User: What surface does this minibinder cover on its target, a Streptomyces HxlR family transcriptional regulator?

Target: MKGERFARMHCSVARAAAVVADQWTVVILRDLFLGLNRYEDLRADLAIATNVLADRLDHLVAERVVERVAYQERPVRYEYALTDAGRDLYGVVLTLLTWGDRHRAVAGPPLVPVHETCGHAAEARVTCSHCGGELRPEDVRHTPGPGGRTEPGTALVHTVLDRAGQFGRLHGEGQLGQP

Starting binder: DDDDDEEDDALLDATVEEGASVDELFARAEELASLAKDPEARRNMRFQLGNFKNKWRLLVELGGSPEALDAIAREAYDRIRRRFKYYRKKEREQ

Reply: Its third and fourth helices lie across the target's strands and the neighboring loops and helices, where hydrophobic patches sit among acidic side chains. Nothing here comes from an assay; structures and binding effects are all predictions.

User: Hypothetically, would N to S at position 44, N to Q at 51 and R to I at 82 make binding worse or better?

Reply: Better, by prediction, so all three carry forward. On helix 3, N51 rests against target G35, while the longer Q51 hydrogen-bonds to the backbone of target L32 and F33. S44 only grazes target A81, where N44 packs. On helix 4, I82 keeps arginine's packing on target Y71 but loses its backbone hydrogen bond. Glutamine's reach may help, though this round isolates no mutation.

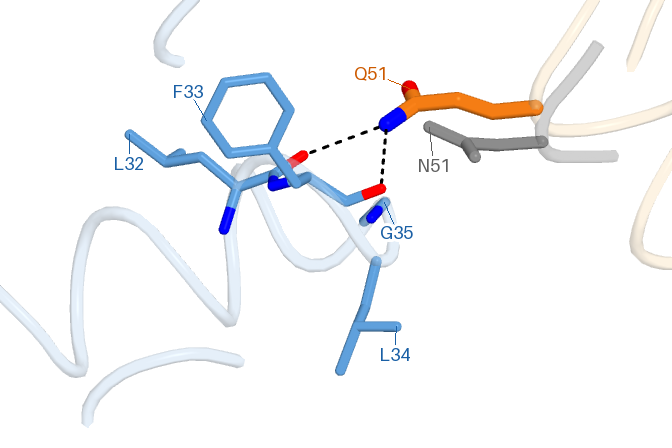
N to Q at position 51, old side chain gray and new orange, with target L32, F33, L34 and G35 in blue. Here and below, any dashes link polar atoms that lie close in one sampled model; the description keeps to bonds found in a majority of the models.

User: I'm thinking about Q to R at position 48. Worth it?

Reply: Probably, yes. A gain is predicted, making this the best design so far. Q48 hydrogen-bonds to target E79; R48 forms a salt bridge with it and hydrogen-bonds to target N37. A long, positive side chain seems to suit this acidic spot.

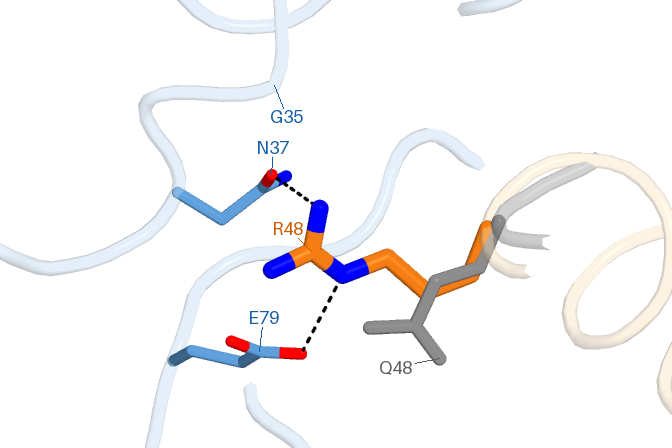
Q to R at position 48, with target G35, N37 and E79.

User: Is binding impaired by R to Y at position 43, R to E at 81 and Y to A at 86?

Reply: Yes, severely in the prediction, so these are dropped. The variant has no reliable placement, leaving only the old contacts to reason from. Losing R43's salt bridge to target D84 and Y86's packing on target V69 and A70 could matter; R81 only brushes target E73.

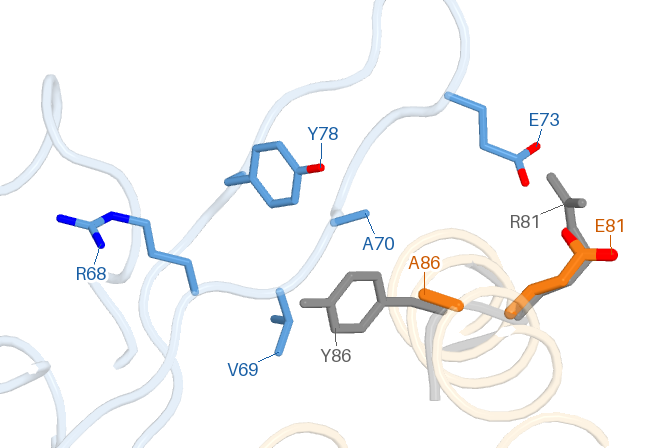
Y to A at position 86 and R to E at 81, overlaid on the earlier pose, with target R68, V69, A70 and E73.

User: Would R to E at position 43, R to Y at 48, Q to N at 51 and Y to K at 87 help or hurt?

Reply: They are predicted to hurt greatly and aren't kept. The new contacts are uncertain, but the arginines pairing with target D84 and E79 are gone, and E43 might repel D84. N51 shortens a side chain that reaches the target backbone, and K87 removes a ring lying against target E67 and V69.

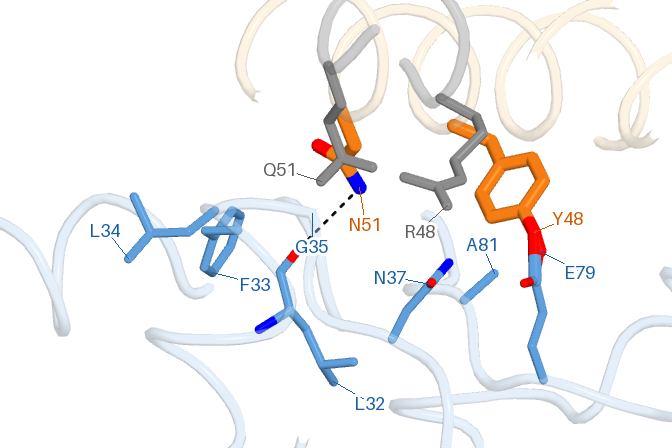
Q to N at position 51 and R to Y at 48, with target L32, F33, N37 and E79.

User: Is it worth trying E to Y at position 40, R to H at 48, I to N at 82 and Y to S at 86?

Reply: Probably not; predicted binding falls sharply, and the best design so far stands. Before the mutations, E40 hydrogen-bonds to target D84's backbone, R48 pairs with target E79, and I82 and Y86 cover the strand around target A70. Small polar replacements may cover it poorly, though where this variant sits is unclear.

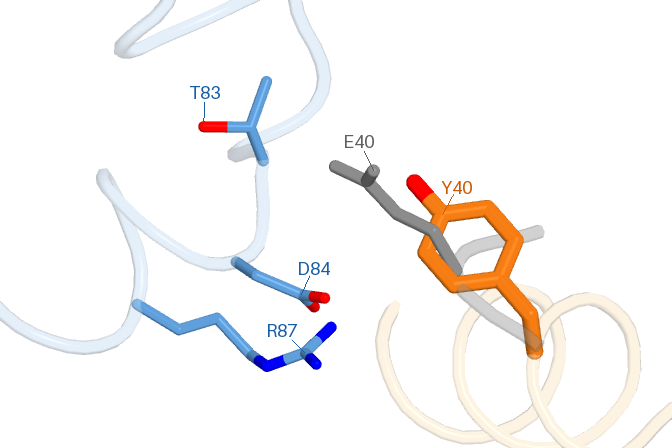
E to Y at position 40, with target T83, D84 and R87.

User: Does binding suffer with E to A at position 31, L to A at 58 and D to E at 78?

Reply: No, it's predicted to stay about the same, and they aren't adopted. None of these positions steadily touches the target before or after, although binder Q51 loses its packing on target G35.

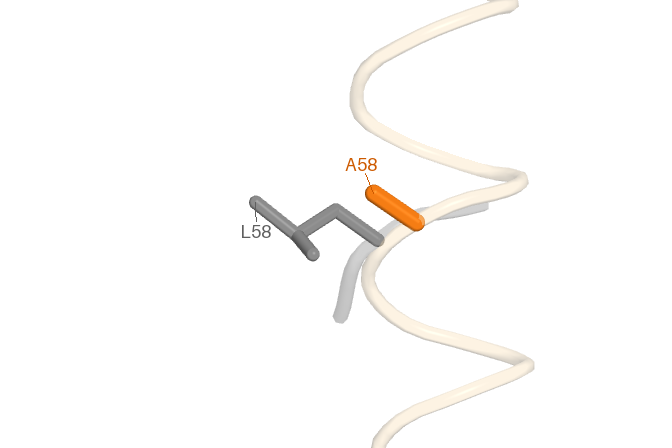
L to A at position 58, with no target residue close enough to draw.

User: Would S to F at position 44, N to R at 54, K to H at 85 and Y to F at 87 be better or worse?

Reply: Far worse, by prediction, so they're discarded. The variant can't be placed with confidence. F87 lacks the hydroxyl for Y87's hydrogen bond to target E67, and H85 probably gives up K85's salt bridge to target E73. F44 might crowd a spot serine only grazes, while N54 has no lasting contact to lose.

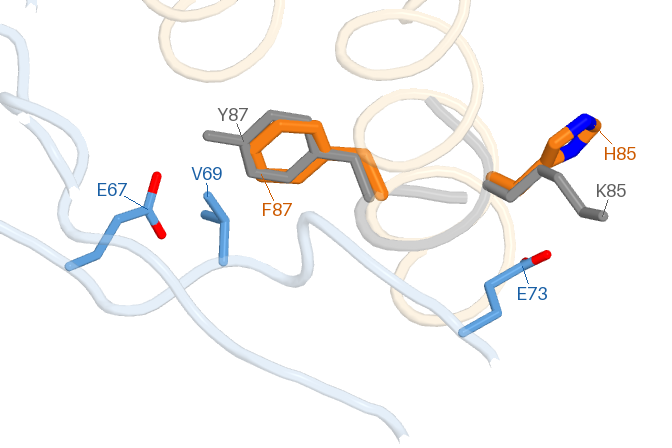
Y to F at position 87 and K to H at 85, overlaid on the earlier pose, with target E67, V69 and E73.

User: Is L to A at position 58 worthwhile alone?

Reply: Not for binding; little change is expected, so L58 stays. Neither side chain holds a target contact. Binder Q51 again slips off target G35, suggesting that this packing matters little.

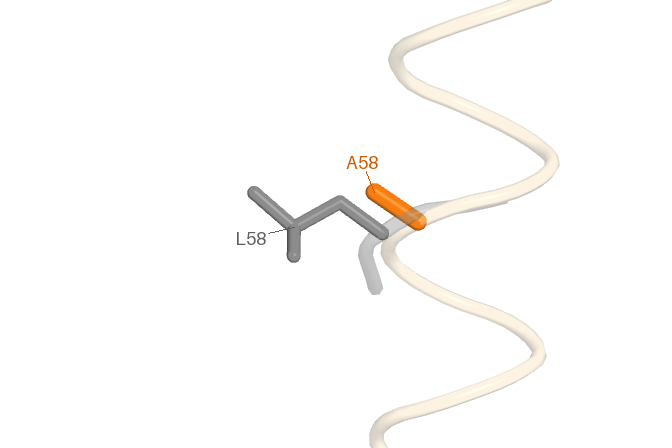
L to A at position 58, with no target residue nearby.

User: Do S to E at position 44, R to I at 79 and Y to L at 86 impair binding?

Reply: No, predicted binding is roughly preserved, though they aren't carried forward. E44 settles against target A81, and I79 keeps arginine's contact with target Y71 without a positive charge beside target R38. L86 still touches target A70 but loses tyrosine's backbone hydrogen bond, and binder Y87 loses its contacts too. Gains and losses may cancel.

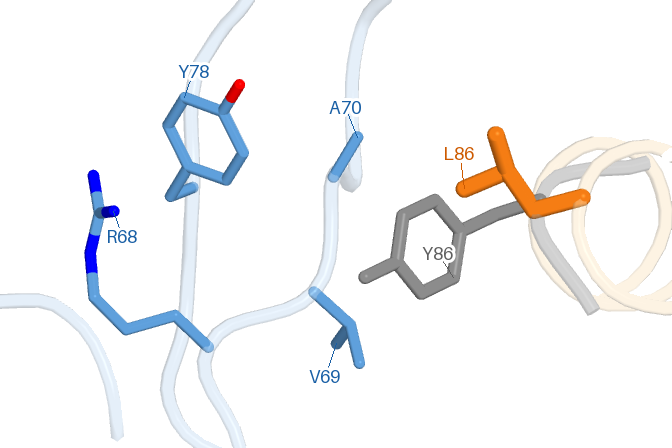
Y to L at position 86, with target R68, V69, A70 and Y78.

User: Would I to Q at position 82, R to Y at 83, Y to M at 86 and K to N at 90 strengthen or weaken binding?

Reply: They weaken it greatly in the prediction and are dropped. Q82 only skims the strand that isoleucine lies against. Y83 trades a salt bridge with target E79 for a hydrogen bond, and N90 loses the bridge to target E67. M86 still touches target V69 but no longer bonds to target R68's backbone. Lost charge pairs and looser packing plausibly add up.

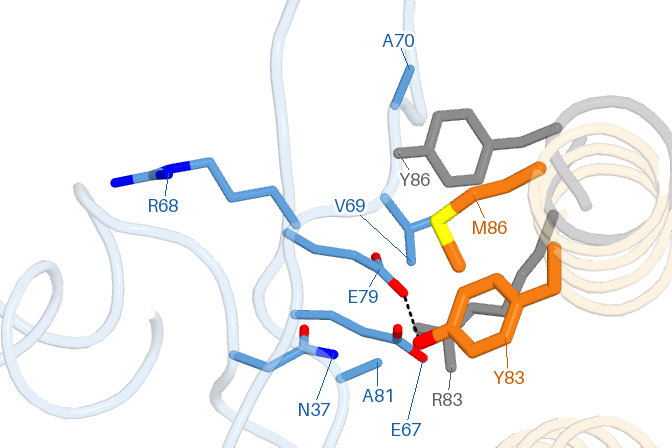
R to Y at position 83 and Y to M at 86, with target E67, V69, E79 and A81.

User: How about R to Y at position 43, Y to W at 86 and K to R at 90? Worth it?

Reply: Probably not; binding is predicted to fall, so none is kept. Y43 merely brushes target D84, where arginine makes a salt bridge. W86 covers target V69, A70 and Y78 but lacks tyrosine's backbone hydrogen bond. R90 preserves the bridge to target E67, making the other two likelier causes.

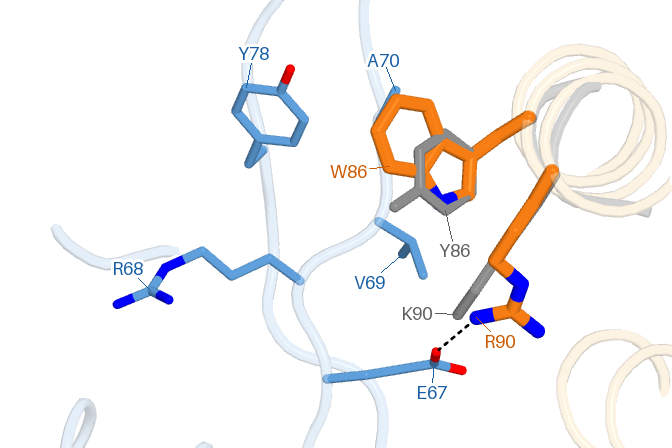
Y to W at position 86 and K to R at 90, with target E67, V69, A70 and Y78.

User: Is binding harmed by E to A at position 31 alone?

Reply: No, it's expected to hold about steady, and the best design so far stands. This helix 2 position has no lasting target contact with either side chain.

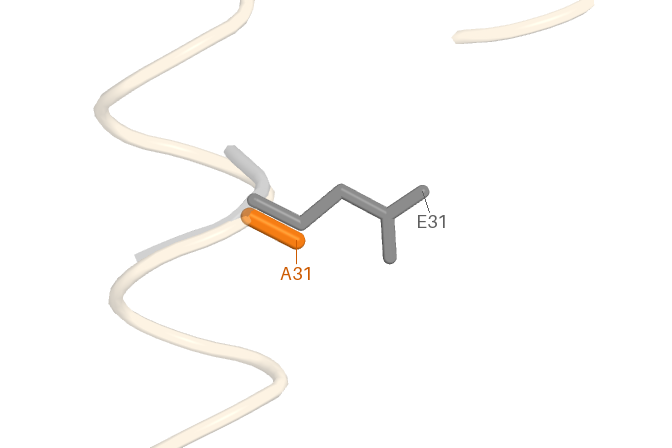
E to A at position 31, with no target residue in range.

User: Would E to W at position 40, R to Y at 43, R to I at 48 and Q to R at 51 be worse or better?

Reply: Much worse, as modelled, so they're set aside. No dependable pose emerges. Together they replace the helix 3 side chains that bond to target D84, E79 and the backbone of L32 and F33, which probably unseats that helix.

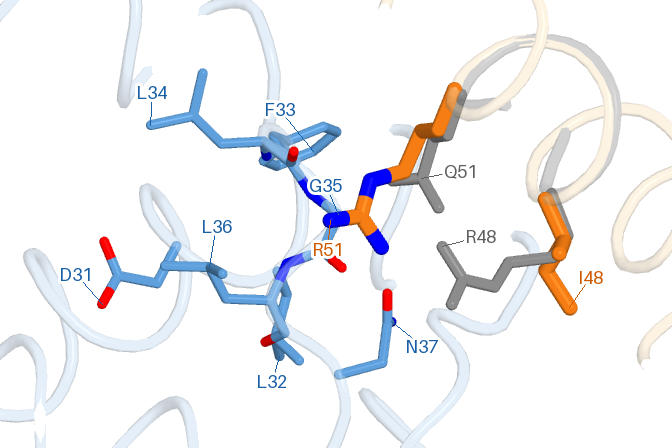
Q to R at position 51 and R to I at 48, overlaid on the earlier pose, with target L32, F33, G35 and N37.

User: Are R to Q at position 48, Q to L at 51, V to E at 60 and I to R at 82 worth making?

Reply: Probably not; predicted binding drops, and they aren't adopted. Q48 gives up the salt bridge to target E79, reversing an earlier gain. L51 leans on target F33, but its side chain cannot make glutamine's hydrogen bonds. R82 loses isoleucine's packing and puts a positive charge near target R38. Position 60 has no steady contact either way.

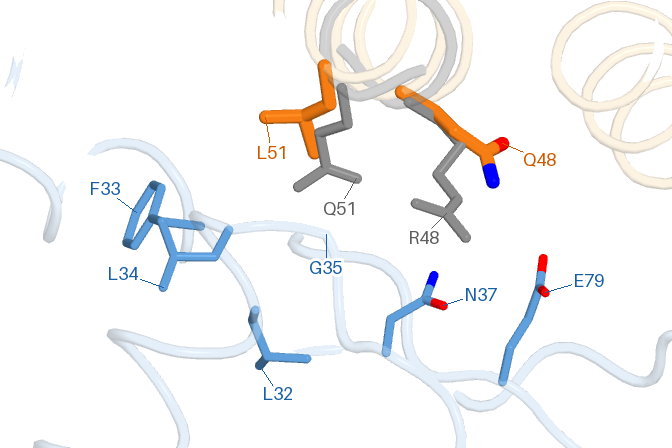
Q to L at position 51 and R to Q at 48, with target L32, F33, N37 and E79.

User: Is binding impaired by A to R at position 10, E to A at 31, R to F at 46 and K to W at 55?

Reply: Not at all; it's predicted to be enhanced, and all four carry forward. K55 has no steady target contact, whereas W55 lies against target G35 and L36 and hydrogen-bonds to target L34's backbone. Binder R48 shifts its hydrogen bond from target N37 to the G35 backbone. The other three positions hold no target contact before or after, so tryptophan is a plausible contributor, though it isn't isolated.

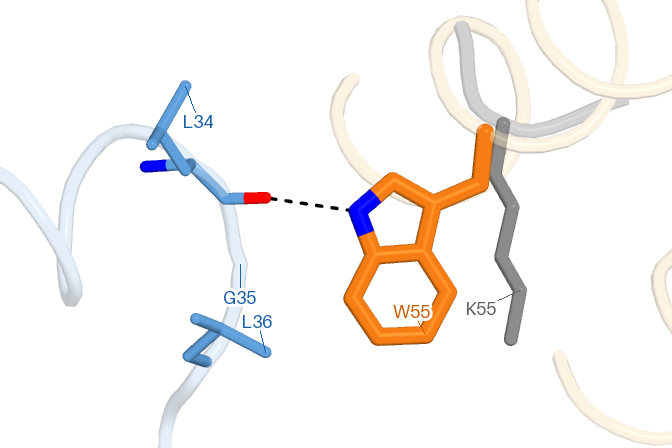
K to W at position 55, with target L34, G35 and L36.

User: Which design comes out best overall?

Reply: That last variant, predicted to bind far better than the start: DDDDDEEDDRLLDATVEEGASVDELFARAEALASLAKDPEARRSMFFRLGQFKNWWRLLVELGGSPEALDAIAREAYDRIRIRFKYYRKKEREQ

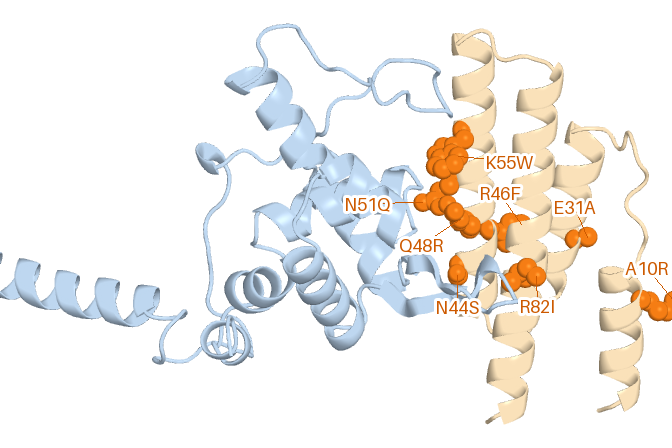
The final complex, target pale blue and binder pale orange, with side chains that differ from the start as orange spheres.

User: What does this target want from a binder?

Reply: The predictions favor positive side chains facing its acids: binder R43 at target D84, R48 and R83 at target E79, K85 at target E73, and K90 at target E67. Only R48's benefit is shown in isolation.

On helix 3, they favor an aromatic F47 against target F33 and L82, plus side chains that reach the target backbone with hydrogen bonds, as E40, Q51 and W55 do. On helix 4, they favor hydrophobic I82 and the rings of Y86 and Y87 along the target strand from E67 to Q72, though leucine at 86 is tolerated in one combination.

They disfavor combinations that remove those salt bridges or put small polar residues over the strand. Mutations away from the interface, at binder positions 31, 58 and 78, are expected to do little by themselves.